# Mutating a minibinder against a DUF7344 domain-containing protein

The target was a DUF7344 domain-containing protein from Halobacteriales.

Target sequence: MSEQTGTENIDVSAAFDLLRDARRRGVIYTVKRNGRTSVSELARRIAAWQSTDGDDAPDRDTVETSLVHAHLPKLDDAGVVEYDREEGTVEFTETTSDLDPLLERTREREPTLVRAARTTNLERALEI

Starting binder sequence: SKRKELVELALRLDEVDEKLEEKFGESPKLDELFREPNELQDAILSRKGSKKEEAEKRREKFLKVAREKFDENDEDIQEALKILEEIEKVVSR

Here is the predicted structure of the unmutated complex.
């Protein structure tokens, strides 16, 4: 396998494994567009998306639990995000961009998830 | 009402983001263009705030991507840049 440094190319099997889960794709879209976000904000975006997509509507706590215990560690181990459990933050990395060719295909098939990843926190702004 | 000014500017930035999505479509280069502005917007809306040095750095990175990957003179890109300059000034007061 080719060796990796700050501009590493993730191998194909690993890339597909990371991208097969919708919540992980949602995390990736979110950090790609926003750079840095929080676990709680990711849970809010993903839960909102899943409630409008016609699936059973998971509550935010259920989404957050899956992010903290399964998805964020997996993405962090692959270097696709930087997950700081103590601060509860998730950040874009240079390795995230290695997924761009695949993400161009997945974005075309799930515009509502992509929109959820870029939508501003308008509800919080309106509370002012 | 410094915070109210910043919130209004952040909402205007979101409107420009939407115009650019309509104009150019979803793409990796739009992600790159708006990453810094969106992080600044999040800091403003979440009440964490932003320092003037950070706001300046984010505006400069936006401009760099605009020059490298877009038409810097595009009217919506110029509007976003103007909003980022205004945010930087308000944060600096």

All structures and binding effects described here were predicted by computation, not measured in experiments.

## Step 1: Asp31 to Ala and Asp42 to His

Both mutations fell in the binder's second helix. Asp31 had rested against target Lys32 and Arg33, forming salt bridges to Arg33 and Arg107, while Asp42 had no regular partner. In comparison to the starting design, the binder carrying this pair showed a large loss of predicted affinity. It could not be placed reliably on the target. Removing a carboxylate from between the arginines was a plausible cause, although His42 may have contributed.

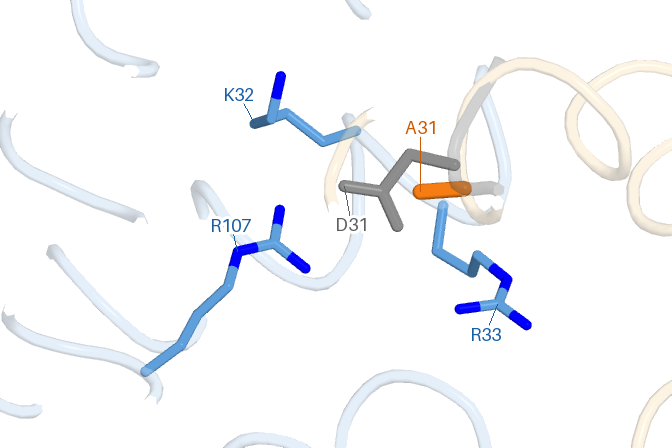
Binder Asp31 to Ala, overlaid on the earlier pose, with the old side chain gray, the new one orange, and target Lys32, Arg33 and Arg107 blue. Here and below, any dashes link polar atoms that lie close in one sampled model; the text follows the consensus of the predictions, so the two can differ.

## Step 2: Asp31 to Thr and Leu45 to Gln

Threonine replaced the salt-bridging Asp31, and glutamine replaced Leu45, which had touched target Ala125 from further along the same helix. Under these mutations, predicted affinity went down sharply. No dependable binding mode emerged. A hydroxyl can hydrogen-bond but cannot balance an arginine's charge, and glutamine is less suited to a hydrophobic contact, so either change could have hurt.

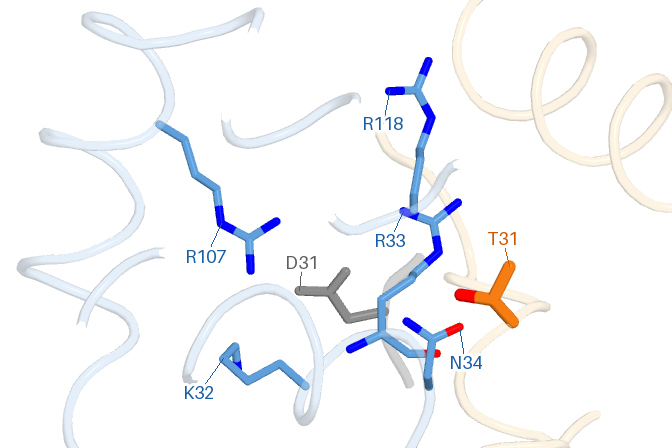
Binder Asp31 to Thr, overlaid on the earlier pose, with target Lys32, Arg33, Asn34, Arg107 and Arg118.

## Step 3: Asp31 to Trp and Leu45 to Ser

The binder's Asp31, beside the target arginines, became a bulky aromatic, and its Leu45, beside target Ala125, became small and polar. The modelled affinity conferred by the pair trailed far behind that of the starting design. The binder's position was again uncertain. Tryptophan can stack against arginine, but nothing suggested that this replaced the ion pairing.

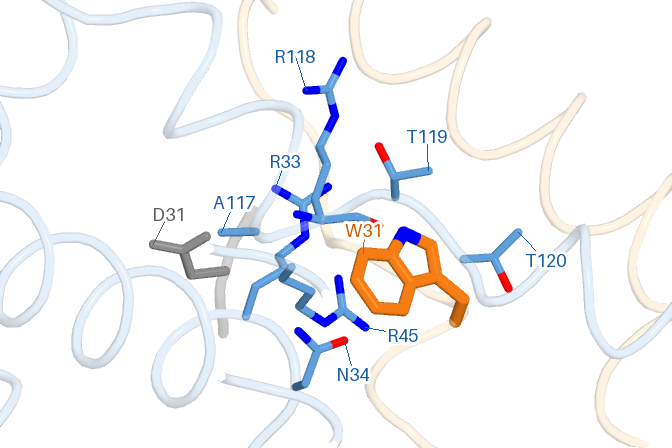
Binder Asp31 to Trp, overlaid on the earlier pose, among target residues including Arg33, Asn34, Arg118 and Thr120.

## Step 4: Asp31 to Ser and Phe34 to Met

Serine removed the charge of binder Asp31, while methionine replaced Phe34, a turn away, which had only grazed target Arg33. Between this variant and the starting design, the predicted advantage in binding went to the starting design by a wide margin. There was no trustworthy complex to inspect. Loss of Asp31 was the common thread so far, though always alongside another mutation.

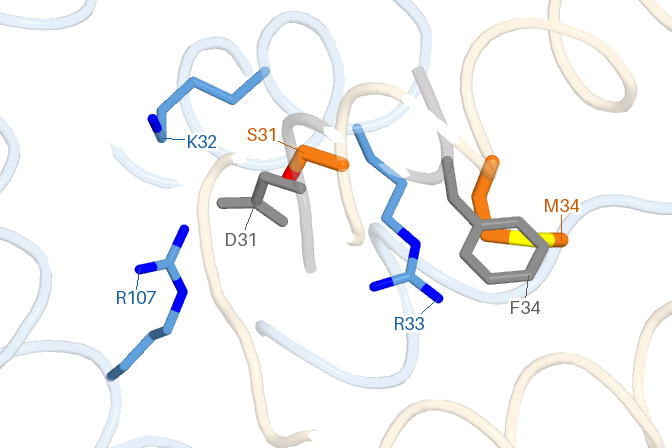
Binder Asp31 to Ser and Phe34 to Met, with target Lys32, Arg33 and Arg107.

## Step 5: Glu18 to Leu

Glu18, on the binder's first helix, had made no consistent contact with the target. Following its mutation to leucine, computed affinity was roughly maintained, and the starting design was kept. Leu18 just brushed target Arg118, and binder Glu21 lost its salt bridge to target Arg33. Apparently neither interaction counted for much.

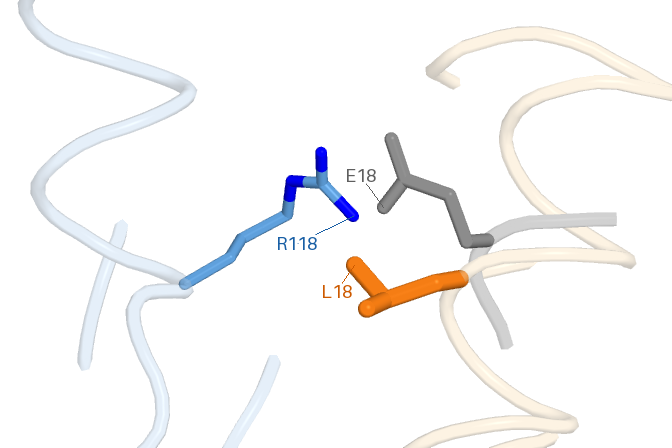
Binder Glu18 to Leu, with target Arg118.

## Step 6: Glu26 to Asp and Gln41 to Tyr

Glu26, in the loop between the binder's first two helices, had paired with target Arg33 and Arg118 and touched Val114. Gln41, on the second helix, had hydrogen-bonded to target Thr120. Compared with the starting design, the binder carrying both mutations showed a gain in predicted affinity and became the best design so far.

The shorter Asp26 paired with target Arg107, and Tyr41 lay across target Asn121, Arg124 and Ala125. Target Leu126 gained a backbone hydrogen bond from binder Arg3 and a contact from binder Val7, while binder Glu21 lost its bridge to target Arg33 and its packing against Arg118. A broad ring probably suited this target helix, but its effect could not be separated from that of the loop change.

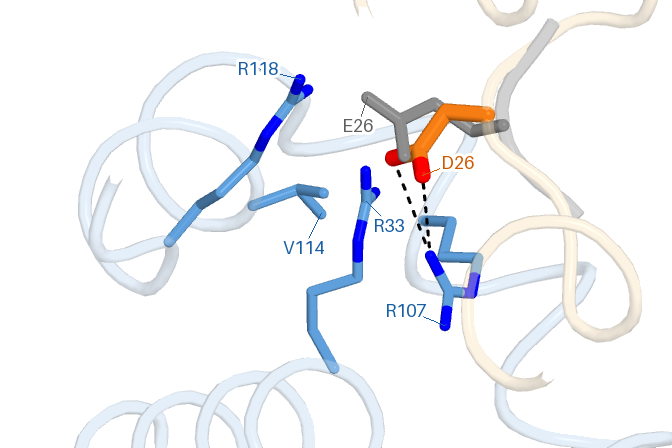
Binder Glu26 to Asp, with target Arg33, Arg107, Val114 and Arg118.

## Step 7: Val7 to Leu

With Asp26 and Tyr41 carried forward, Val7 on the binder's first helix sat against target Ala125 and Leu126. Under its mutation to leucine, expected affinity went down. Leu7 kept those neighbors and also reached target Leu122, so the contacts did not explain the decline. Its shape may have fitted less comfortably.

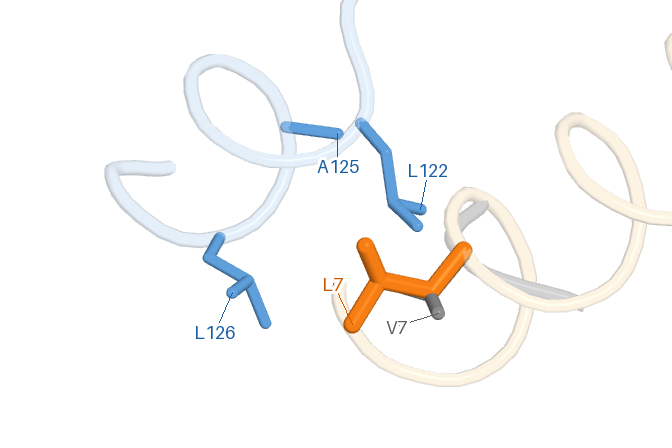
Binder Val7 to Leu, with the old binder overlaid on the new pose beside target Leu122, Ala125 and Leu126.

## Step 8: Asn38 to Tyr

Asn38, on the binder's second helix, had hydrogen-bonded to the backbone of target Arg33 and to target Asn34, against which it also rested. The predicted affinity conferred by tyrosine trailed that of the best design so far. The ring touched target Arg33, Asn34 and Thr120, but the hydrogen bonds were gone. Extra surface seemed a poor exchange for a small, well-placed amide.

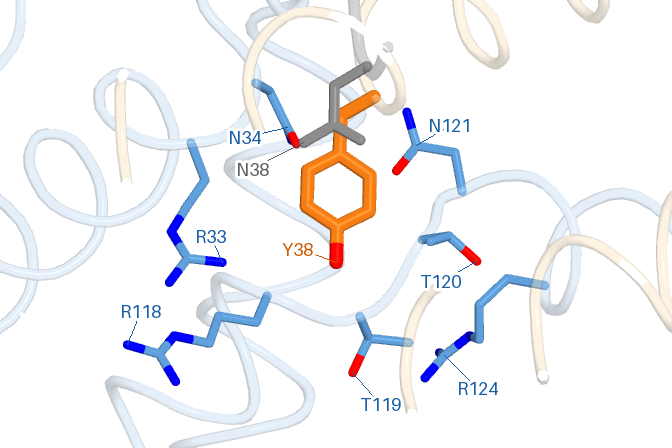
Binder Asn38 to Tyr, among target residues including Arg33, Asn34 and Thr120.

## Step 9: Val7 to Ile and Pro28 to Asp

Binder Val7 had contacted target Ala125 and Leu126, and Pro28, at the start of the second helix, had leaned on target Asp100. Against the best design so far, the advantage in modelled binding went to the variant, and both mutations were carried forward.

Ile7 retained valine's partners, perhaps because it branches near the backbone as valine does and leucine does not. Asp28 formed salt bridges with target Lys32 and Arg107, which may have outweighed repulsion from nearby target Asp100 and Glu104. That was the more visible change, but neither mutation was tested alone.

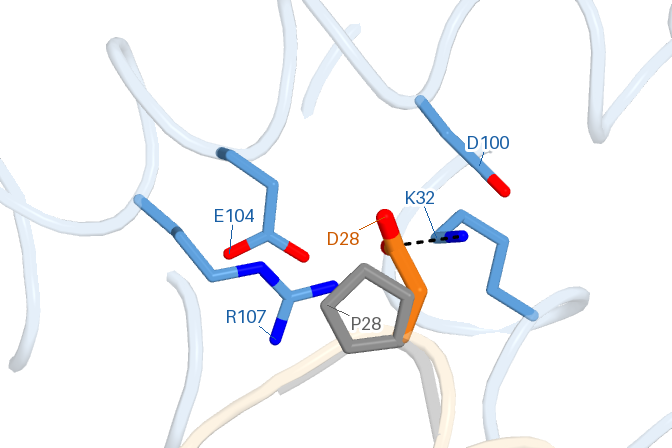
Binder Pro28 to Asp, with target Lys32, Asp100, Glu104 and Arg107.

## Step 10: Asp31 to Glu and Phe34 to Tyr

Binder Asp31, still bridging target Arg33 and Arg107, was lengthened by a methylene, and binder Phe34, now resting on Arg33, gained a hydroxyl. Following these mutations, predicted affinity decreased greatly relative to the best design so far. No reliable docking arrangement remained. Since the charge was preserved, the site probably required aspartate's exact reach, had no room for the hydroxyl, or both.

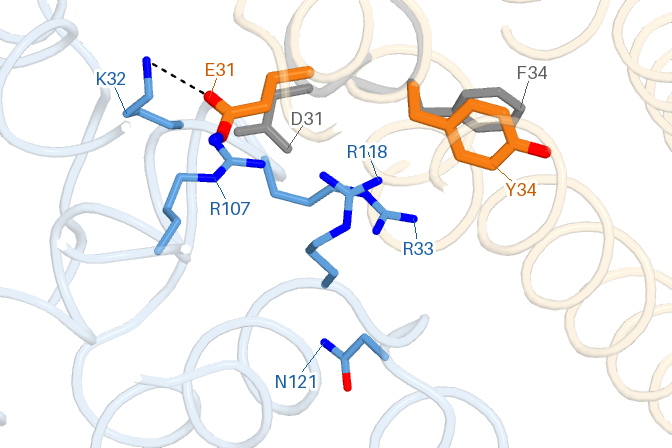
Binder Asp31 to Glu and Phe34 to Tyr, with target Lys32, Arg33, Arg107, Arg118 and Asn121.

## Step 11: Leu6 to Met and Asp17 to Thr

On the binder's first helix, Leu6 had touched target Ile128, and Asp17 had formed a salt bridge with target Arg33. In comparison to the best design so far, this variant showed a large loss of computed affinity. Met6 still met Ile128, but Thr17 hardly reached Arg33. Binder Leu13 and Asn38 also lost contacts with target Asn121, as did binder Ile44 with target Ile128. The missing salt bridge was the likelier cause, although it was not isolated.

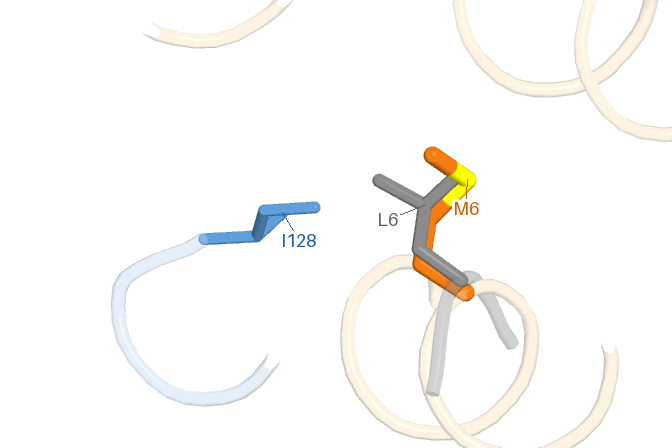
Binder Leu6 to Met, with the old binder overlaid on the new pose beside target Ile128.

## Step 12: Leu13 to Phe and Glu21 to Tyr

Aromatics replaced binder Leu13, which had touched target Asn121, and Glu21, which had paired with target Arg115 and Arg118. Under these first-helix mutations, modelled affinity went down. Phe13 only skimmed Asn121, and Tyr21 lay against Arg118 with no charge to offer. Binder Asp14 and Asn38 lost hydrogen bonds to Asn121. New links from Asp14 to target Thr120 and from binder Glu18 to Arg118 apparently did not compensate.

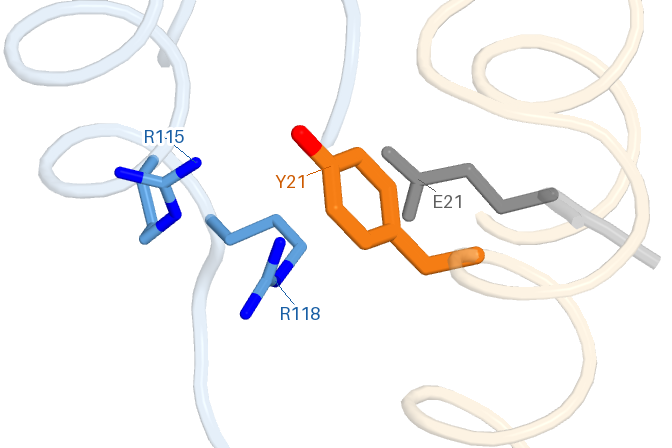
Binder Glu21 to Tyr, with target Arg115 and Arg118.

## Step 13: Asp42 to Gln

Asp42, on the binder's second helix, had made only glancing contact with target Arg36 and Arg124. The predicted affinity conferred by glutamine fell far short of that of the best design so far. Gln42 brushed target Asn34 and Arg36, while binder Ala10, Leu13 and Asp14 lost interactions with target Asn121. Charges attract beyond touching distance, so the aspartate may have helped position the binder.

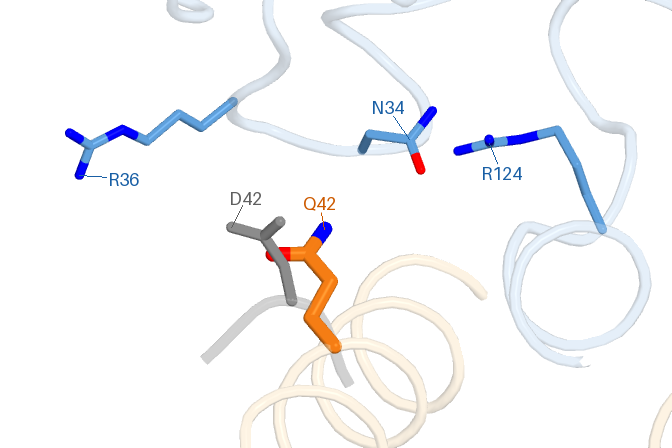
Binder Asp42 to Gln, with target Asn34, Arg36 and Arg124.

## Step 14: Asp14 to Ser

From the binder's first helix, Asp14 had hydrogen-bonded to the backbone of target Asn121 and Leu122 and to the Asn121 side chain. Against the serine variant, the best design so far held a large advantage in predicted binding. Ser14 found no lasting partner, and binder Leu13, Asn38 and Tyr41 lost contacts with Asn121. The carboxylate had probably capped the free backbone NH groups at the start of that target helix, a job poorly suited here to a shorter, neutral serine.

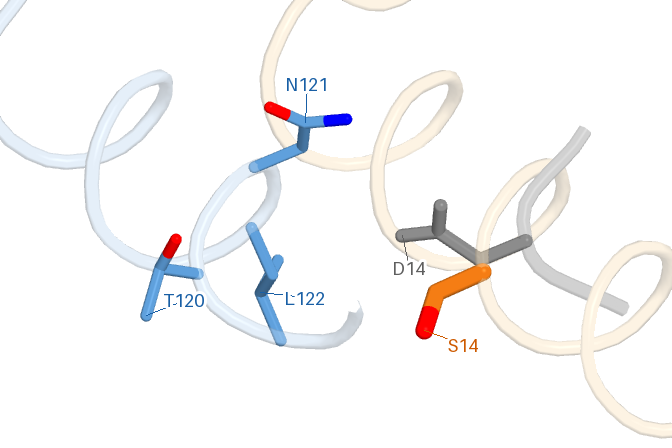
Binder Asp14 to Ser, with target Thr120, Asn121 and Leu122.

## Step 15: Asp28 to Glu and Phe34 to His

Binder Asp28 had bridged target Lys32 and Arg107, and binder Phe34 had lain against target Arg33. Following both mutations, expected affinity decreased steeply from that of the best design so far. Glu28 and His34 kept those partners, so the local contacts offered little explanation. Binder Ala10, Leu13 and Asp14 lost interactions with target Asn121, suggesting a shift of the binder that either mutation could have caused.

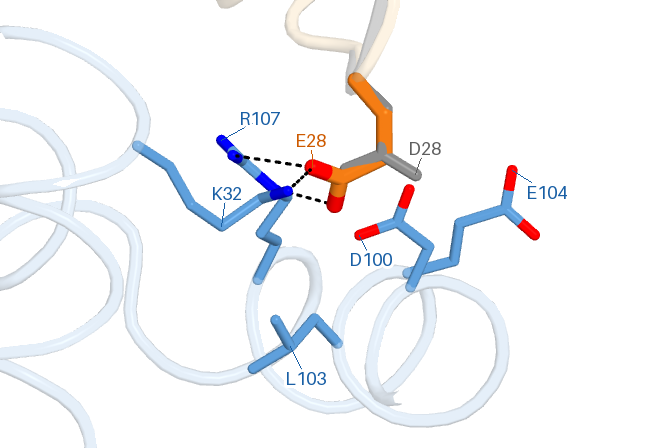
Binder Asp28 to Glu, with target Lys32, Asp100, Leu103, Glu104 and Arg107.

## Step 16: Glu39 to Met

Glu39, on the binder's second helix, had touched target Gly35 without forming a salt bridge. In comparison to the best design so far, the binder carrying methionine showed a gain in predicted affinity, and the mutation was kept. Met39 covered target Gly35 and Arg36, while binder Asp42 gained a salt bridge to Arg36 and settled against target Arg124. The flexible nonpolar chain probably suited the aliphatic stem of Arg36 and may have steered its charged tip toward Asp42.

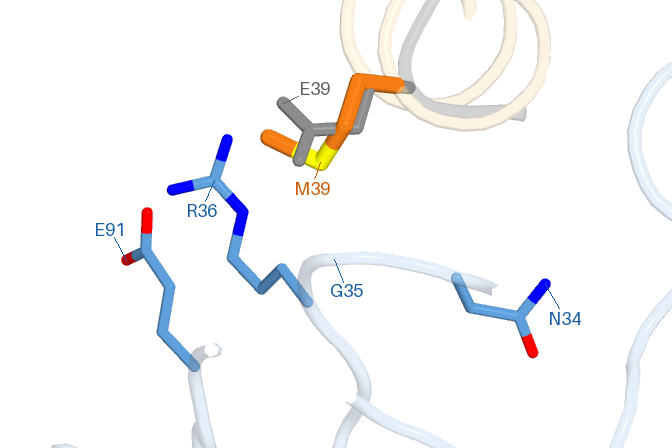
Binder Glu39 to Met, with target Asn34, Gly35, Arg36 and Glu91.

## The resulting binder

The best design overall combined Val7 to Ile, Glu26 to Asp, Pro28 to Asp, Glu39 to Met and Gln41 to Tyr. It was predicted to bind far better than the starting design, with a confidently modelled interface.

Final binder sequence: SKRKELIELALRLDEVDEKLEEKFGDSDKLDELFREPNMLYDAILSRKGSKKEEAEKRREKFLKVAREKFDENDEDIQEALKILEEIEKVVSR

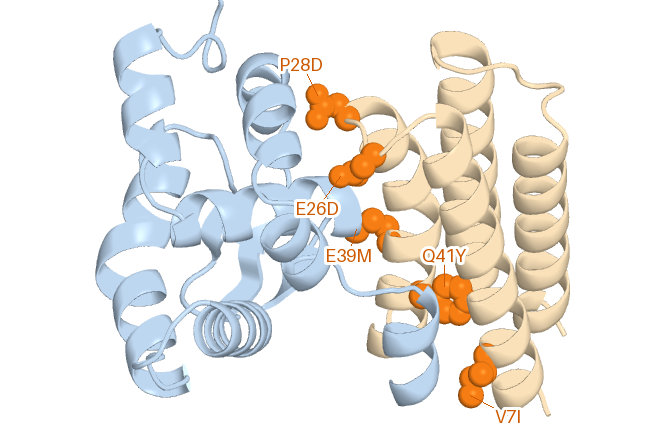
The whole final complex, with the target pale blue, the binder pale orange, and side chains that differ from the start as orange spheres.

## What this target wants from a binder

The predictions favored acidic side chains facing the target's Lys32, Arg33, Arg107 and Arg118, supplied by binder Asp17, Glu21, Asp26, Asp28 and Asp31. Every variant lacking Asp31 fared far worse, though each carried a second mutation. Single mutations gave firmer support to binder Asp14 at the start of the target's last helix, Asp42 between target Arg36 and Arg124, and the amide of Asn38 beside target Asn34.

Around these polar anchors, the favored designs used nonpolar packing. Binder Met39 lay over target Gly35 and Arg36, and binder Phe34 against target Arg33. The binder's Tyr41, Leu6, Ile44, Leu45 and a beta-branched residue at position 7 lined the target's C-terminal end.

The predictions argued against neutralizing the anchoring acids or trading hydrogen bonds and salt bridges for aromatic bulk. Less certainly, they also disfavored lengthening binder Asp28 or Asp31 and replacing Phe34. Lost contacts around target Asn121 repeatedly accompanied weaker predicted binding, even when the mutation lay elsewhere.